The target was a putative restriction endonuclease domain-containing protein from Cyanobacteriota.

Target sequence: MVVTVNNSLTLREFLQLPETKPRKEFIDGQIIPKPMPQGKHSTIQGDLVPAINASLKPQRIARAYPELRCTFGSRSLVPDVSVFLWENIPRDADGKVLNNFAIAPDWLIEILSPDQNQTKSVISYQLSVISYQLSDVSFKLKLF

Starting nanobody, numbered sequentially: EVQLVESGGGLVQAGGSLRLSCVASGIILSNSINAWYRQPPGNERDWVATIFVSKTYEADSVKGRFTVSRDNAKNTLYLQMNSLEPEDTATYYCWDLLNNIWGQGTLVTVSS

Computed backbone of the complex, before any changes:
């Protein structure tokens, strides 16, 4: 049976759409809206990014980014936190970070509430994905 | 209970070797970024080495002499220290970033 694709877009078509609030992701031909972040989610995200950067950035090991669109393969994701090895950060000829990241993150962190349903596809890459839980909120880091 | 427990410290002559171990319980080390730090007597805590995913990083002062590794089956972080110098004398600490937890430390003393 052929599944109707009347709600399917190409990645190119998706990327031409304006960004929205909440942000939207593109996974396997489907647009998936992210939930709006709330206090616990934002607190964890806001604490985690600087903690990773304080450990890794001074030694030029890696850098963490909050809410950065990462487009790779047939997907465009906006992880709560993405981490890139220093050598993988896209830069211009002057060494400045590019605005568009067309590369998979080396480490991807998704912060999940206890009530969220896990409906996203797991991205298959050689990456560590970690999830952990604080009180009423759980985190999921996706292994690629 | 969440714990990191270091072991393997002791007194060693300059030029000698030691292997430090850090056994984790209540957390999974491979889900996080793990590091070794050291605090020389009367000084601040300094970064020594980090393991992230499958890559390792060592401070310039120990590069080529110290090697960080992790045994995921044993949930244990290691620091192999070779060609030890008196300047390596310090209390060595294991750290897990994701849970922000430190071990109690293990003392390494390198004699001339």
């Amino acid at each position: 049976m052929v599944v109707t694709v009347n709600n399917s877009l190409t990645l190119r078509e998706f990327l031409q759409l304006p960004e929205t609030k909440p942000r939207k992701e593109f996974i396997d031909g489907q647009i998936i809206p992210k939930p709006m972040p709330q206090g616990k989610h934002s607190t964890i995200q806001g604490d985690l990014v600087p903690a990773i950067n304080a450990s890794l950035k001074p030694q030029r090991i890696a850098r963490a980014y909050p809410e950065l669109r990462c487009t790779f393969g047939s997907r465009s994701l906006v992880p709560d936190v993405s981490v890139f090895l220093w050598e993988n950060i896209p830069r211009d000829a002057d060494g400045k970070v590019l605005n568009n990241f067309a590369i998979a993150p080396d480490w991807l962190i998704e912060i999940l509430s206890p009530d969220q349903n896990q409906t996203k596809s797991v991205i298959s890459y050689q990456l560590s994905v970690i999830s952990y839980q604080l009180s009423d909120v759980s985190f999921k880091l996706k292994l690629f | 209970e969440v714990q990191l427990v270091e072991s393997g410290g002791g007194l060693v002559q300059a030029g000698g070797s030691l292997r430090l171990s850090c056994v984790a319980s209540g957390i999974i080390l491979s889900n996080s970024i793990n590091a070794w730090y050291r605090q020389p007597p009367g000084n601040e805590r300094d970064w020594v080495a980090t393991i992230f995913v499958s890559k390792t990083y060592e401070a310039d002062s120990v590069k080529g002499r110290f090697t960080v590794s992790r045994d995921n089956a044993k949930n244990t972080l290691y620091l192999q220290m070779n060609s030890l110098e008196p300047e390596d004398t310090a209390t060595y600490y294991c750290w897990d970033l994701l849970n922000n937890i430190w071990g109690q430390g293990t003392l390494v003393t390198v004699s001339s």

All structures and effects on binding were computed predictions, not measurements.

## Candidate 1: S30G/F52Y

Binder S30 had no stable target contact, while F52 in CDR2 lay against target L56, A62, V83, L85 and W107. With S30G/F52Y in place, the binder was predicted to bind far more loosely. No reliable pose emerged. The added hydroxyl may have suited this hydrophobic patch poorly, or glycine may have loosened CDR1.

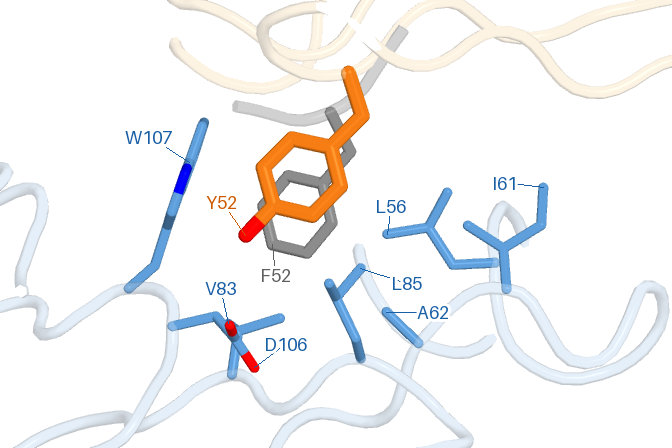
Binder F52Y near target L56, V83, L85 and W107, with the old side chain gray, the new one orange and target residues blue. In every panel, a dashed line is a polar contact in that particular model; the discussion ignores those that don't recur across predictions.

## Candidate 2: K55R/Y57R

Binder K55 touched target L85 and formed a salt bridge with E87; binder Y57 rested on target I61. Of the parent and K55R/Y57R, the better predicted binder was the variant, which became the parent. R55 kept lysine's contacts, while R57 touched target Q59 and I61 and hydrogen-bonded to the Q59 and R60 backbone. Those bonds may have helped, though neither swap was tested alone.

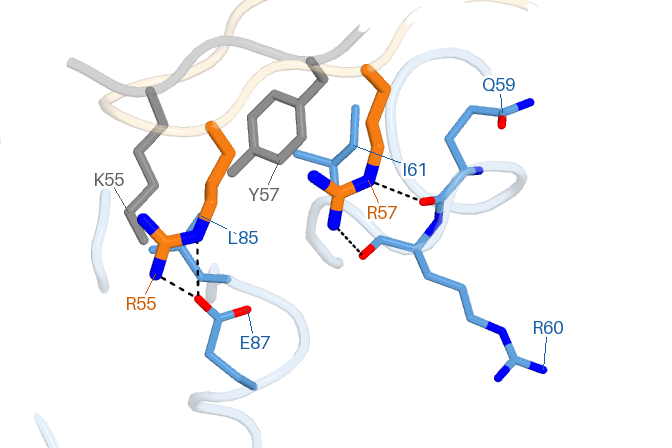
Binder K55R/Y57R near target Q59, R60, I61, L85 and E87.

## Candidate 3: R57S/L98R

Binder R57 engaged target Q59 to I61, and L98 in CDR3 touched target W107. Swapped into the parent, R57S/L98R greatly impaired predicted binding. The binder could not be placed with confidence. Serine probably lacked reach, and arginine brought charge to a nonpolar surface.

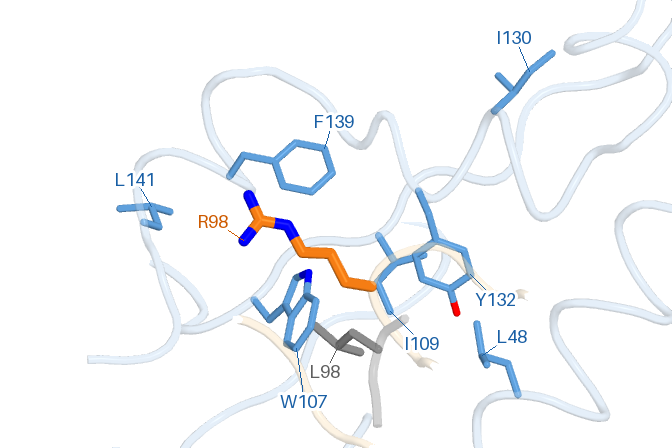
Binder L98R near target L48, W107, Y132 and F139.

## Candidate 4: N31R/L98Y

Binder N31 in CDR1 touched target I130, and binder L98 met target W107. Carrying N31R/L98Y, the binder was expected to hold the target much more loosely. In a shifted pose, R31 only grazed target W107, Y98 lay on target L141, and binder L97 left target I52. The bulkier side chains may not have fitted the original arrangement.

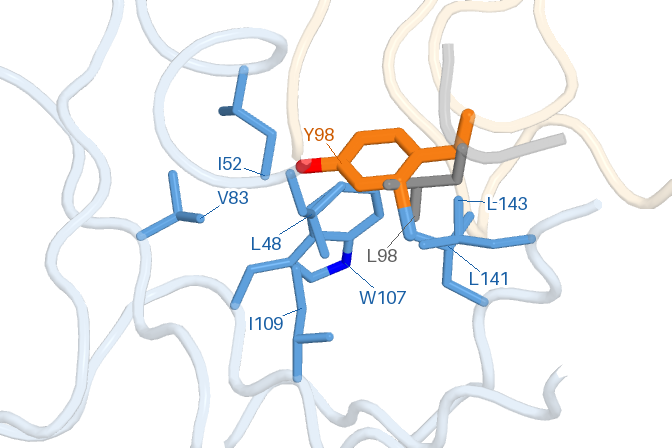
Binder L98Y near target L48, I52, W107 and L141.

## Candidate 5: L98R/N99I

Binder L98 leaned on target W107, whereas binder N99 had no lasting partner. Between the parent and L98R/N99I, the stronger modelled binder was the parent. R98 reached target Y132 and F139, and I99 found no steady contact. Losing leucine's hydrophobic fit against W107 was a plausible cost.

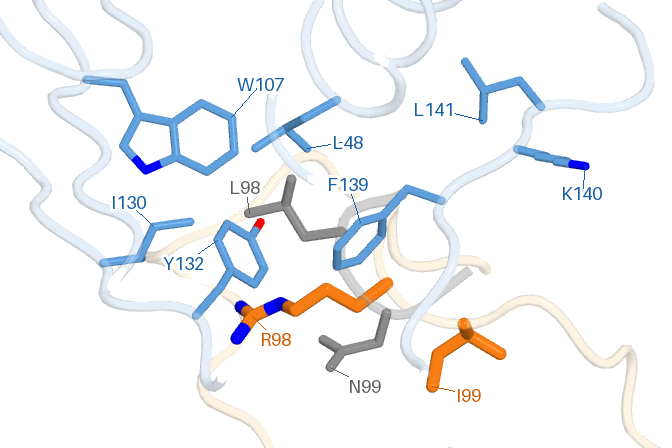
Binder L98R/N99I near target W107, Y132 and F139.

## Candidate 6: N31S/R57W

Binder N31 met target I130, and binder R57 hydrogen-bonded to the target backbone at Q59 and R60. Introducing N31S/R57W weakened computed binding. W57 lay on target I61 and L85 without those bonds, and S31 just brushed target W107. The pose moved, separating binder I33 from target I52 and binder F52 from target L56 and I61, which may explain the decline.

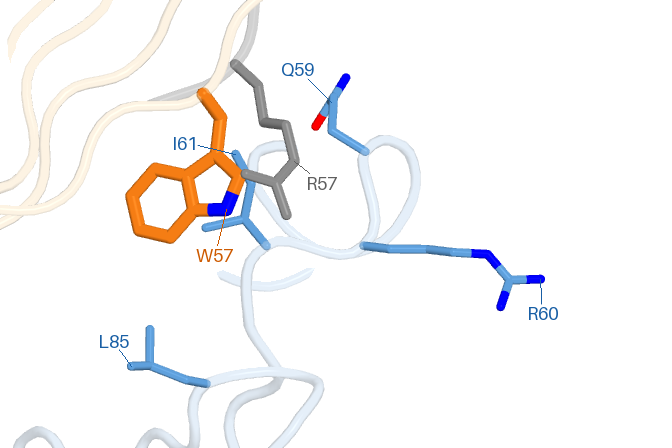
Binder R57W near target Q59, R60, I61 and L85.

## Candidate 7: N31F/L97G

Binder N31 and L97 touched target I130 and I52, respectively. Once N31F/L97G was introduced, predicted binding was far looser. With no dependable pose, the cause was uncertain, but glycine removed a hydrophobic side chain and may have made CDR3 too flexible.

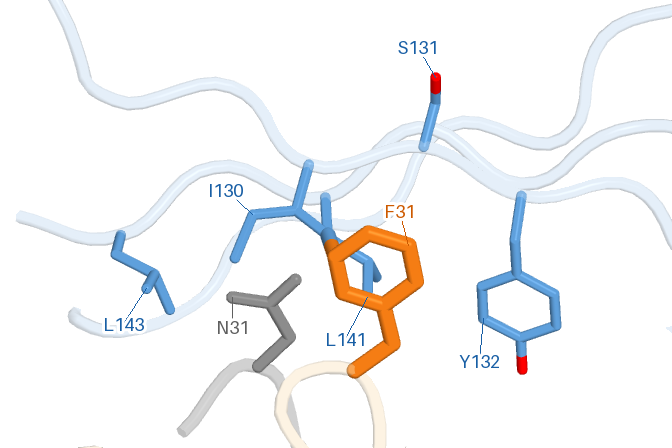
Binder N31F near target I130, Y132 and L141.

## Candidate 8: I33V/V53K

Binder I33 contacted target I52, L56 and W107, while binder V53 scarcely reached target D106. Of the parent and I33V/V53K, the variant was predicted to bind better and was carried forward. V33 kept only target L56, but K53 lay along target D106 and hydrogen-bonded to its backbone. A long, positive side chain beside this acidic residue plausibly outweighed the lost packing.

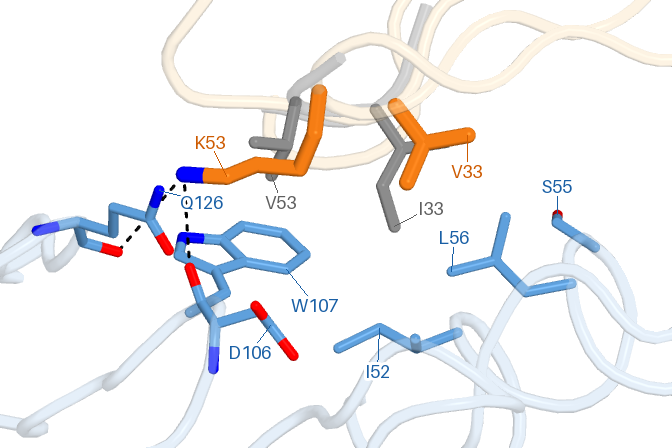
Binder I33V/V53K near target I52, L56, D106 and W107.

## Candidate 9: R57Y/N99A

Binder R57 bonded to target Q59 and R60 and touched I61; binder N99 still lacked a steady partner. Swapped into the parent, R57Y/N99A boosted predicted binding, and both swaps were kept. Y57 retained only target I61, but the pose shifted so that binder A99 and I27 met target L134. Binder I28 also gained packing and a backbone hydrogen bond with target Y132. This added surface may have more than repaid the loss of arginine's bonds.

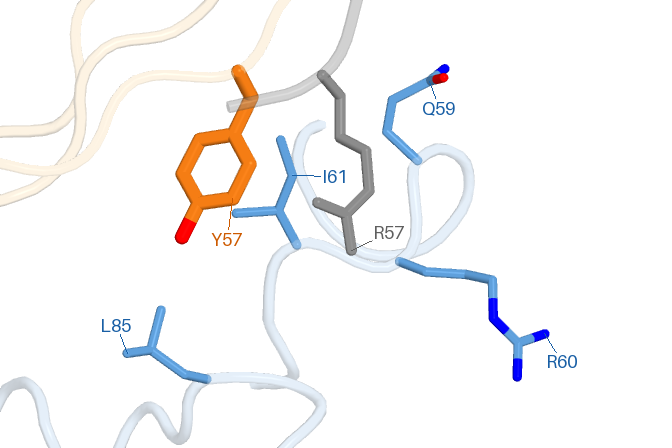
Binder R57Y near target Q59, R60 and I61.

## Candidate 10: I27L/L97F

Binder I27 rested on target L134, and binder L97 on target I52. With I27L/L97F, the binder was modelled as binding far more loosely. F97 spread over target A51, I52, S55 and W107, but the pose changed: L27 had no stable contact, and binder I28 and N31 left target Y132. Either the large ring or the altered branching at 27 may have displaced CDR1.

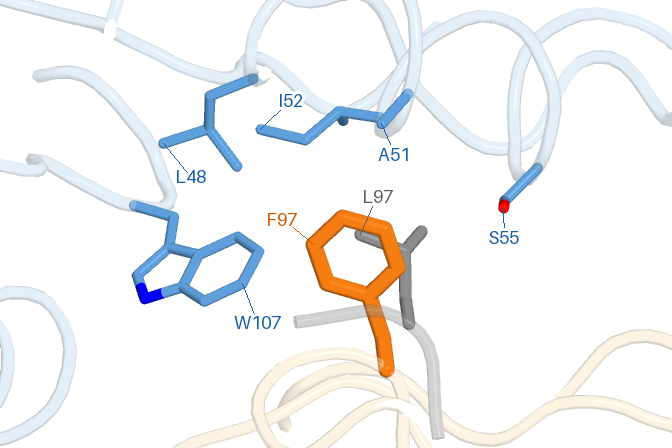
Binder L97F near target A51, I52, S55 and W107.

## Candidate 11: F52L/K53S

Binder F52 covered target V83, L85 and W107. Binder K53 formed a salt bridge with target D106, touched L143 and hydrogen-bonded to the F144 backbone. Of the parent and F52L/K53S, the parent was by far the better predicted binder. In an altered pose, L52 kept only target W107, and S53 grazed target Q126. The smaller side chains probably sacrificed both hydrophobic coverage and charge pairing.

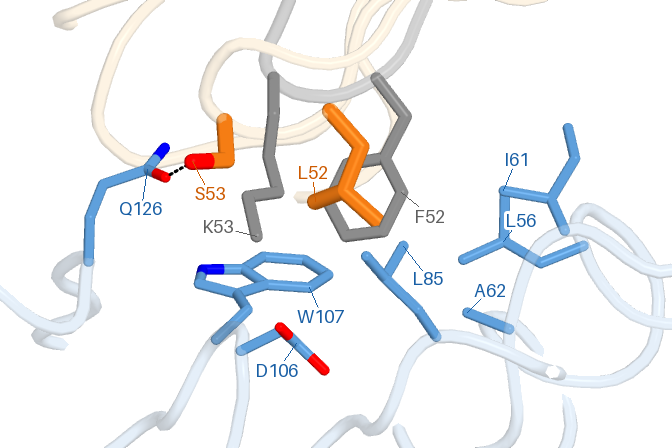
Binder F52L/K53S near target L85, D106, W107 and Q126.

## Candidate 12: I28M/F52Y

Binder I28 held target Y132, and binder F52 sat on target V83, L85 and W107. Placed in the parent, I28M/F52Y severely impaired computed binding. No trustworthy pose was found. This second setback with F52Y suggested a penalty for burying its hydroxyl, although another swap accompanied it both times.

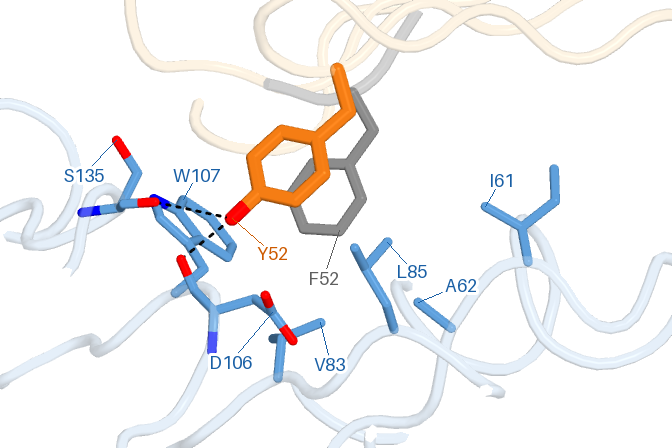
Binder F52Y near target V83, L85 and W107.

## Candidate 13: V33T/Y57G

Binder V33 touched target L56 and W107, and binder Y57 covered target I61. After V33T/Y57G, the binder was expected to bind much more loosely. T33 kept only target L56, G57 hardly reached target Q59 and I61, and binder I27 and I28 lost target L134 and Y132. Added polarity at 33 and the missing ring at 57 could each have contributed.

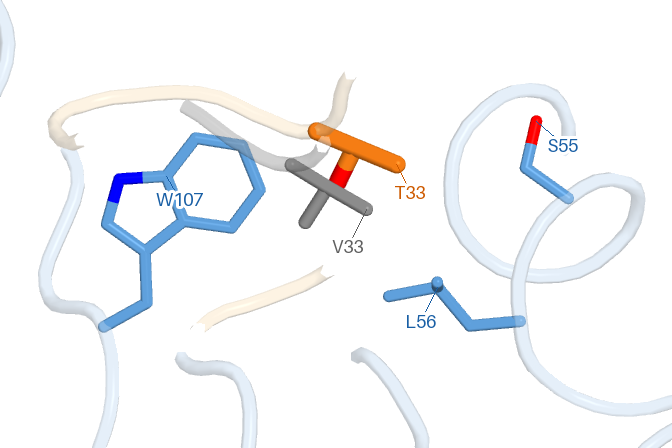
Binder V33T near target S55, L56 and W107.

## Candidate 14: N31E/W95I

Binder N31 lay against target Y132 and L141, and binder W95 against target S55. Between the parent and N31E/W95I, neither was clearly the better predicted binder, so the parent stayed. In a shifted pose, E31 made backbone hydrogen bonds with target W107 and S124, while I95 only skimmed target S55, which bonded to binder Y37. These gains may have offset the contacts lost by binder I27 and I28.

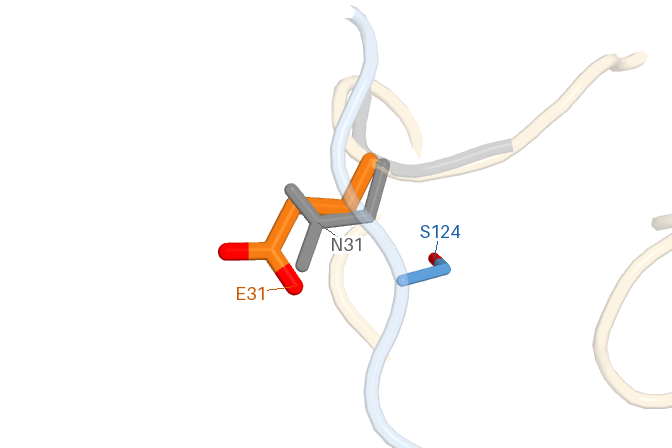
Binder N31E near target S124, with the old binder laid onto the new pose.

## Candidate 15: Y57W/L97V

Binder Y57 and L97 touched target I61 and I52, respectively. Swapped into the parent, Y57W/L97V left predicted binding about the same and was not kept. Both contacts persisted, with W57 adding target L85 and V97 adding target W107. Preserving aromatic and aliphatic character probably made the pair tolerable.

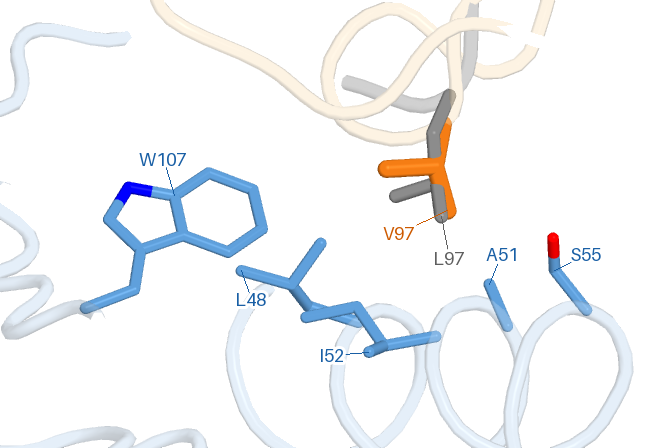
Binder L97V near target I52 and W107.

## What the predictions favored

The best design was candidate 9, which carried I33V/V53K/K55R/N99A and was predicted to bind far better than the start.

Final sequence: EVQLVESGGGLVQAGGSLRLSCVASGIILSNSVNAWYRQPPGNERDWVATIFKSRTYEADSVKGRFTVSRDNAKNTLYLQMNSLEPEDTATYYCWDLLANIWGQGTLVTVSS

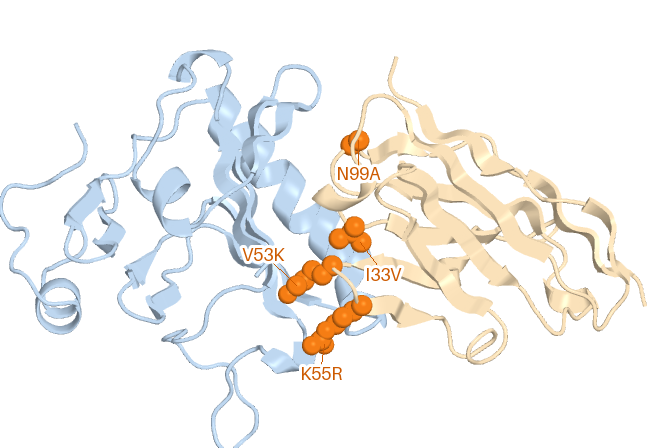
The final complex, with the target pale blue, the binder pale orange and side chains that differ from the start as orange spheres.

The predictions favored a hydrophobic center on the binder: phenylalanine at 52 against target V83, L85 and W107, an aliphatic residue at 33 against target L56, leucine or valine at 97 against target I52, and leucine at 98 among target L48, W107, Y132, L134 and F139. Around it, they favored positive side chains at 53 and 55 for target D106 and E87, and a large residue at 57 over target I61. Binder I27, I28 and a small, nonpolar A99 extended the interface across target Y132 and L134.

Because swaps came in pairs, individual effects remained inferences. On that basis, the predictions argued against tyrosine or leucine at binder position 52, threonine at 33, serine at 53, serine or glycine at 57, glycine or phenylalanine at 97, and arginine or tyrosine at 98.